Scientist: The target is a peptidase C39 domain-containing protein from the Patescibacteria group, and the sequence may be only one domain of it. C39 peptidases are cysteine proteases.
Target sequence: MLKVKPFRQKTGYCGPASLKMVLDYYGVEKSEKDLAELTDCTMEVGVEGEKLVEVAKRLGLAGQIKDDASLDDIRHFVLEKQVPVIVDWFDEDDGHYSVVVDIDDTHIYFVDPSIGMVRTMPLEKFWRVWFDFPGEYIRTKDDLTIRRMMIIYKEGVRREIVKRPEDVAEW
Starting minibinder, 71 residues: NELEIKIKSINVDENIQIPFVEPKGNENEVRIIVDFSDGVLPDSEELKEILVKAYEEAKKLGKKKVTLKIN
Where on the target does the binder sit?

Colleague: On a mixed surface. A helix supplies the target's Leu123, Glu124, Lys125, Trp127 and Arg128. Phe90 lies on a strand, Phe131 and Phe133 in a loop, and Tyr137 to Arg147 add greasy and basic side chains. The binder meets this with a loop (residues 37 to 42), the helix after it (Ser44 to Tyr55) and a strand (Val66 to Ile70). All structures and effects here are computed from modelled interfaces, not measured in an experiment, so whether any variant binds is unknown.

Scientist: Start in the binder's loop, with two substitutions together: Val40 to Asp and Pro42 to Glu. In the template, Val40's backbone hydrogen-bonds to the target's Arg128, and Pro42's backbone to Trp127 and Arg147. How does the variant fare?

Colleague: It ranks far worse, so the starting design stays the template. Asp40 has no lasting contact, and Glu42 only grazes Trp127 and Arg147. Between them, Leu41 loses its packing against Glu124 and Trp127. Losing the loop's backbone hydrogen bonds is the likely cause, though the pair can't be separated.

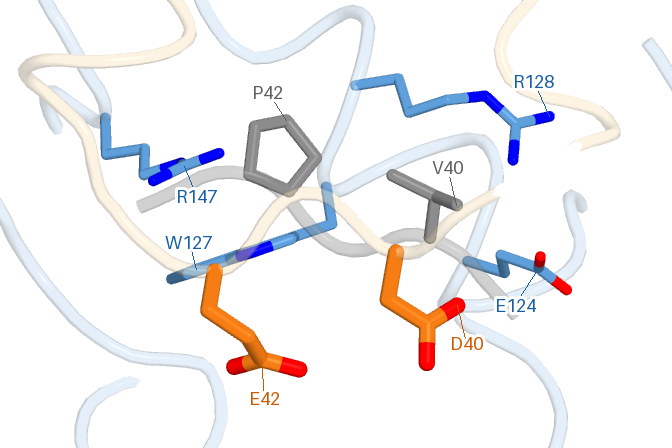
Val40 to Asp and Pro42 to Glu, old side chains gray and new ones orange, near the target's Glu124, Trp127, Arg128 and Arg147 in blue. Only one of the repeated predictions is pictured each time, with dashes for its possible hydrogen bonds; only those that persist from model to model count as bonds in the text.

Scientist: Next, Tyr55 to Phe, late in the binder's helix. Tyr55 lies against the target's Tyr137 and Ile138. What does removing the hydroxyl do?

Colleague: The variant ranks about level with the template, which is kept. Phe55 holds both contacts and adds Phe133. The hydroxyl makes no hydrogen bond to the target in the model, so the aromatic ring probably does most of the work.

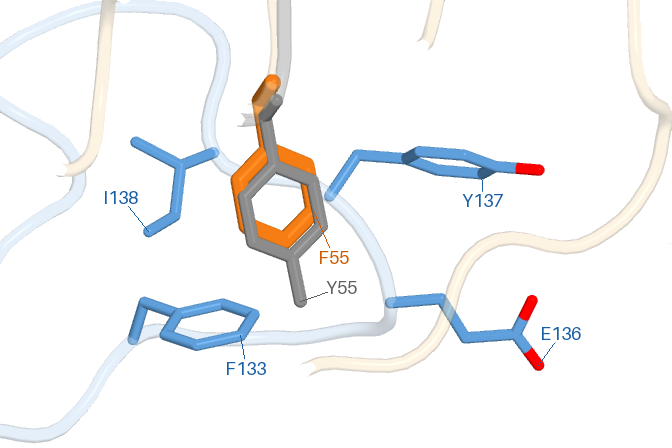
Tyr55 to Phe, with the target's Phe133, Glu136, Tyr137 and Ile138.

Scientist: Now two neighbors mid-helix: Glu49 to Asp and Ile50 to Thr. Glu49 forms a salt bridge with the target's Lys141 and lies along it, while Ile50 has no steady contact.

Colleague: Little changes: it scores neither clearly above nor below the template, which stays. Asp49 keeps the salt bridge but not the packing, and Thr50 still touches nothing lasting. Retaining the negative charge opposite Lys141 may be why the shorter side chain is tolerated.

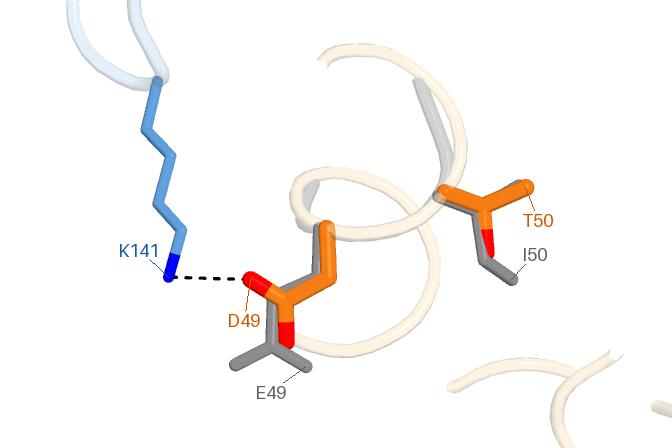
Glu49 to Asp and Ile50 to Thr, with the target's Lys141.

Scientist: On the binder's last strand, consider Leu68 to Arg. Leu68 sits against two target aromatics, Phe90 and Phe131.

Colleague: This variant scores far below the template and isn't carried forward. The whole pose shifts, and Arg68 finds no steady partner. Val66 loses Tyr137, and Ile70 loses its backbone hydrogen bond to Lys125. A charged side chain is a poor match for a greasy, aromatic spot, which probably explains the drop.

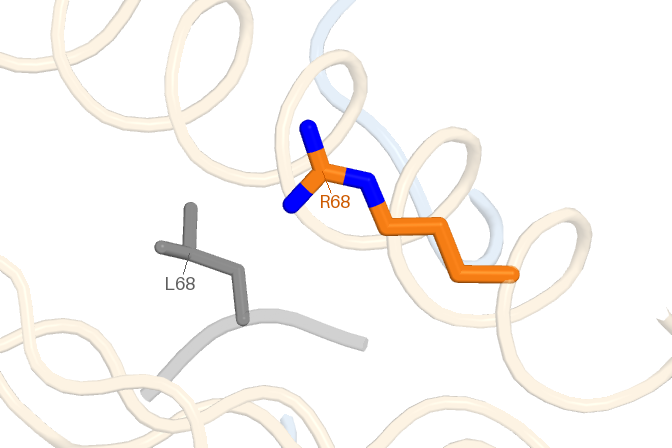
Leu68 to Arg, with the old binder laid onto the new pose; no target residue is close enough to be drawn.

Scientist: Back to the loop, just before the helix: Asp43 to Ala. Asp43 only grazes the target's Arg147.

Colleague: The variant ranks about the same, and the template is unchanged. Ala43 grazes Arg147 just as lightly. The acid had little contact to lose, so its charge seems to count for little here.

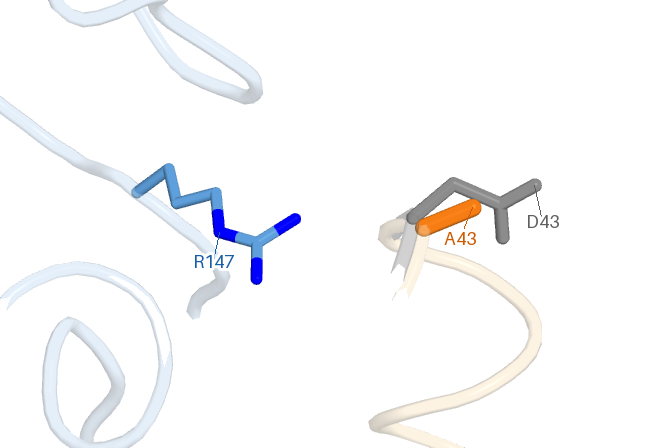
Asp43 to Ala, with the target's Arg147.

Scientist: Leu41 to Trp, in the same loop. Leu41 rests against the target's Glu124 and Trp127. What does a much larger aromatic do?

Colleague: It ranks better and becomes the new template. Trp41 covers Leu71 and Leu123 as well as Glu124 and Trp127, and it hydrogen-bonds to Glu124. The likely gain is a broad aromatic surface that can also form a polar contact. One blemish appears: the binder's Asp38 now lies near Glu124, like charge facing like.

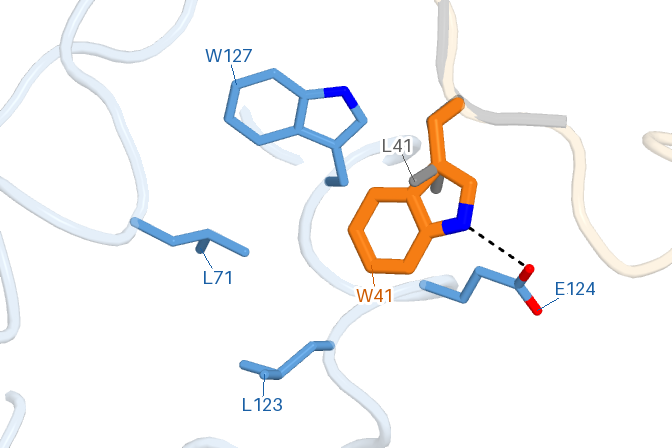
Leu41 to Trp, with the target's Leu71, Leu123, Glu124 and Trp127.

Scientist: Then take Asp38 to Pro, at that blemish, together with Tyr55 to Phe. Tyr55 still lies against Tyr137 and Ile138.

Colleague: The pair ranks about level with the template, so neither substitution is adopted. Pro38 just brushes Glu124 and Arg128, while Phe55 again reaches Phe133. Removing the like charge brings no visible benefit, perhaps because the repulsion was weak.

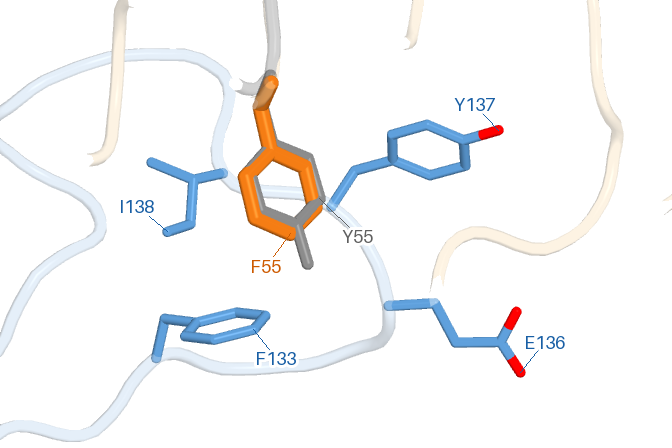
Tyr55 to Phe in the paired variant, with the target's Phe133, Glu136, Tyr137 and Ile138.

Scientist: What about Asp38 to Pro alone, with the same loop position facing Glu124?

Colleague: Again there is no real difference, and the template stands. Pro38 makes the same light contacts with Glu124 and Arg128. So the earlier result wasn't hiding a large effect at this position; the clash of charges appears to cost little.

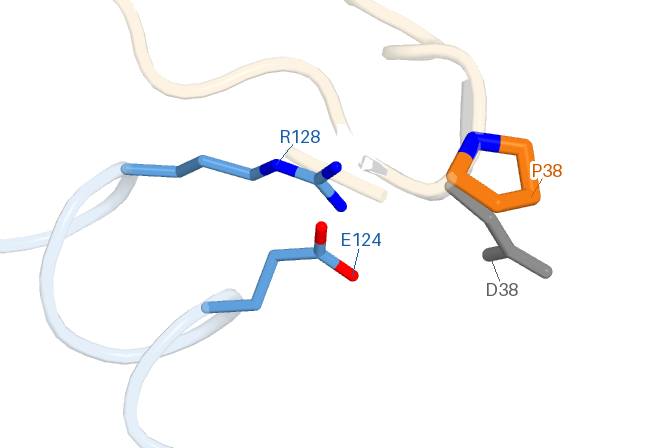
Asp38 to Pro, with the target's Glu124 and Arg128.

Scientist: Two helix positions together: Glu49 to Asp and Tyr55 to Phe. Glu49 has its salt bridge with Lys141, and Tyr55 its contacts with Tyr137 and Ile138.

Colleague: The variant is on a par with the template, which is retained. Asp49 keeps the salt bridge, and Phe55 keeps its partners and gains Phe133. Charge at one site and an aromatic ring at the other are both preserved, which fits the flat result.

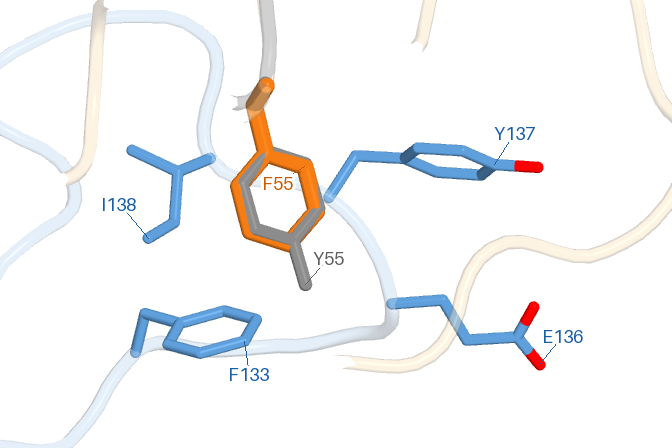
Tyr55 to Phe in the paired variant, with the target's Phe133, Glu136, Tyr137 and Ile138.

Scientist: Now Ser37 to Lys in the loop, with Val66 to Ile on the last strand. Ser37's backbone hydrogen-bonds to Arg128, and Val66 rests against Tyr137.

Colleague: This one scores above the template and replaces it. Lys37 keeps the backbone bond, Ile66 stays against Tyr137, and Leu51 in the helix now also reaches Ile138. Ile's extra bulk may help beside Tyr137, but the direct contacts hardly change, and the two substitutions can't be credited separately.

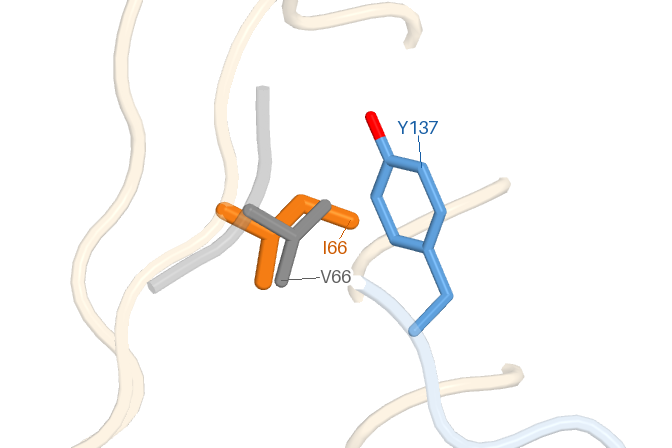
Val66 to Ile, with the target's Tyr137.

Scientist: In the helix, Ser44 to Asn and Leu51 to Ile. Ser44 hydrogen-bonds to Asp68 and Arg147; Leu51 lies against Phe131, Ile138 and Leu144.

Colleague: The variant ranks worse, and the template holds. Asn44 keeps both hydrogen bonds and adds packing against Asp68 and Ile146. Ile51 loses Ile138, and nearby Val52 loses Thr140, while Lys59 gains a hydrogen bond to the backbone of Ile138. With gains beside losses, the contacts don't settle the cause or which substitution is to blame.

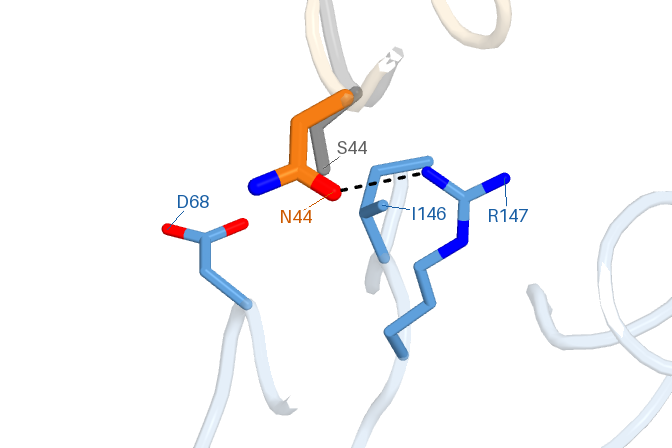
Ser44 to Asn, with the target's Asp68, Ile146 and Arg147.

Scientist: Return to position 68 with a gentler substitution, Leu68 to Ile. Leu68 still sits between Phe90 and Phe131.

Colleague: It ranks far worse, so Leu68 remains. Ile68 stays against Phe90 but loses Phe131, and Leu51 lets go of Ile138. Ile is as greasy as Leu and equal in size, so the difference probably lies in side-chain shape.

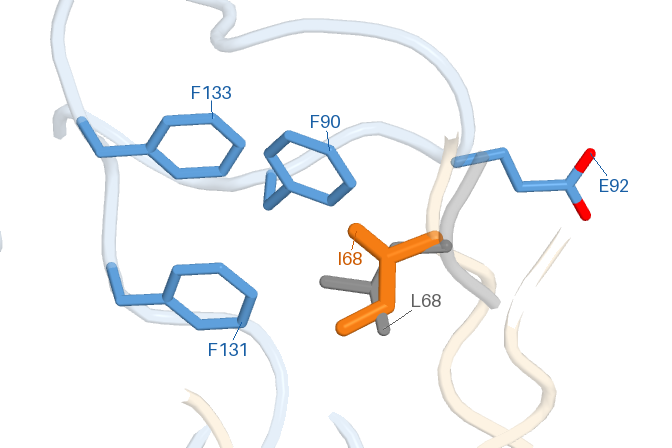
Leu68 to Ile, with the target's Phe90, Glu92, Phe131 and Phe133.

Scientist: Tyr55 to Phe once more, now with Ile70 to Val at the strand's end. Ile70 lies against Arg128, Val129 and Phe131, and its backbone hydrogen-bonds to Lys125.

Colleague: The variant scores much as the template does, and nothing is carried forward. Val70 keeps every one of those contacts, Phe55 adds Phe133, and the binder's Arg31 forms a salt bridge with Glu92. Both replacements keep the greasy or aromatic character of the originals, which probably explains the tolerance.

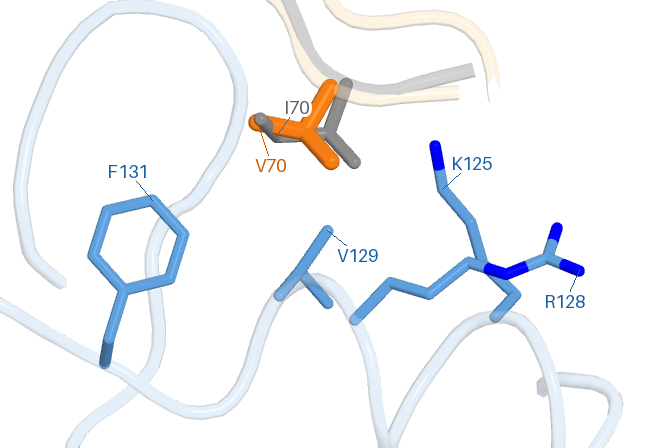
Ile70 to Val in the paired variant, with the target's Lys125, Arg128, Val129 and Phe131.

Scientist: And Ile70 to Val by itself, starting from those same contacts?

Colleague: Also about level, with the template unchanged. Val70 again holds all its contacts, and Arg31 again pairs with Glu92, though Leu51 loses Ile138. A slightly smaller greasy side chain seems to be enough here.

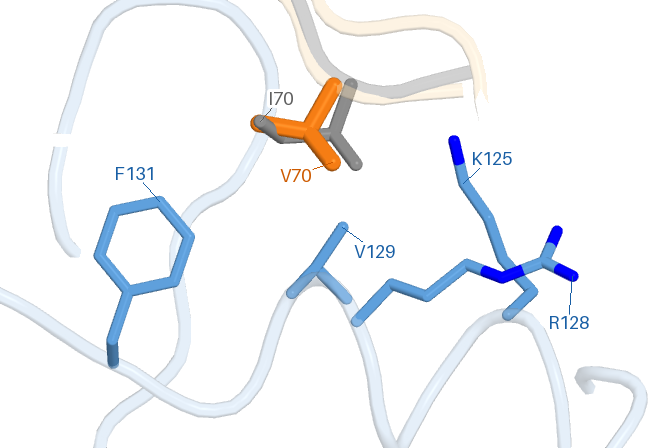
Ile70 to Val, with the target's Lys125, Arg128, Val129 and Phe131.

Scientist: Lys64 to Glu reverses a charge in the loop before the last strand. Lys64's backbone hydrogen-bonds to Tyr137.

Colleague: The ranking barely moves, and the template stays. Glu64 makes the same backbone bond, although Leu51 loses Ile138. The side chain has no listed partner on the target, so its charge probably matters little.

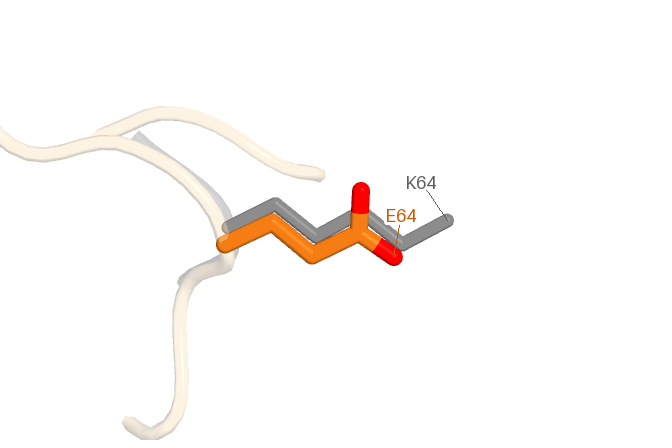
Lys64 to Glu; no target residue is close enough to be drawn.

Scientist: Val40 to Ala with Pro42 to Asn revisits the first loop pair. Both template residues use their backbones, Val40 to Arg128 and Pro42 to Trp127 and Arg147.

Colleague: The variant scores below the template and is set aside. Asn42 keeps both backbone bonds, but Ala40 loses the one to Arg128, and Leu51 loses Ile138. The missing bond at position 40 is a plausible cause, though the substitutions came together.

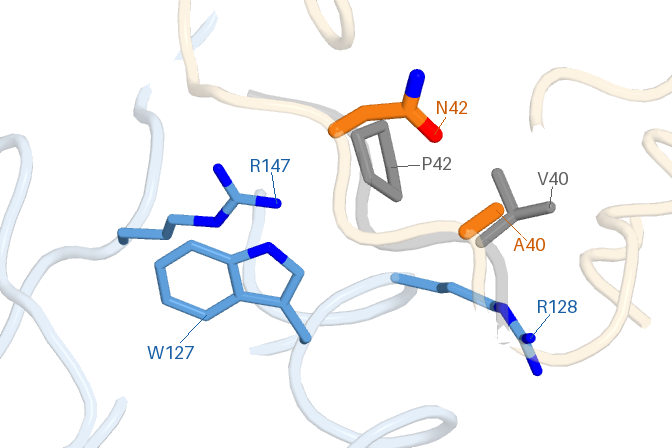
Val40 to Ala and Pro42 to Asn, with the target's Trp127, Arg128 and Arg147.

Scientist: That was the last variant. Which design stands at the end?

Colleague: The one carrying Leu41 to Trp, Ser37 to Lys and Val66 to Ile. It ranks far better than the starting design, and its predicted interface is confident.
Final sequence: NELEIKIKSINVDENIQIPFVEPKGNENEVRIIVDFKDGVWPDSEELKEILVKAYEEAKKLGKKKITLKIN

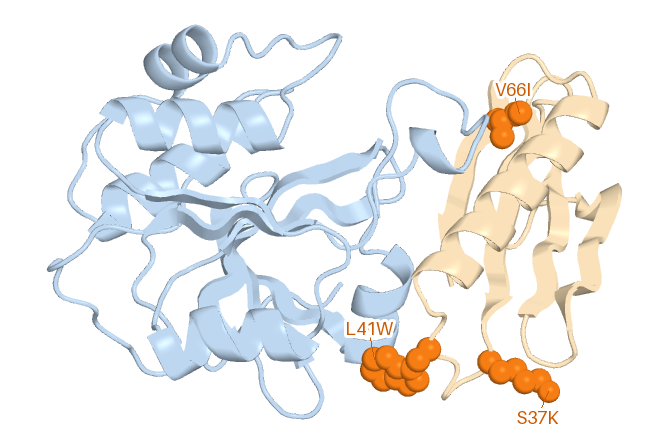
The whole final complex, target pale blue and binder pale orange, with the side chains that differ from the start as orange spheres.

Scientist: So what does this target want from a binder?

Colleague: The predictions favor Leu at position 68, against Phe90 and Phe131; both Arg and Ile rank far worse there. At 41 they favor a large aromatic, Trp, which spans Leu71, Leu123 and Trp127 and hydrogen-bonds to Glu124.

The loop around Val40 and Pro42 is best left alone, since both paired changes rank worse and both lose the backbone bond from 40 to Arg128. In the helix, an acid at 49 suits Lys141, whether Glu or Asp, and an aromatic at 55 suits Tyr137 and Ile138. Ser44 and Leu51 are safer kept, though only a joint change speaks to them.

On the strand, 70 accepts Ile or Val, and Ile66 is favored only as a partner of Lys37. Positions 38, 43 and 64 look permissive to the changes tried. Above all, avoid putting a charge into the pocket of aromatics at 68, or disturbing the loop that places Trp41.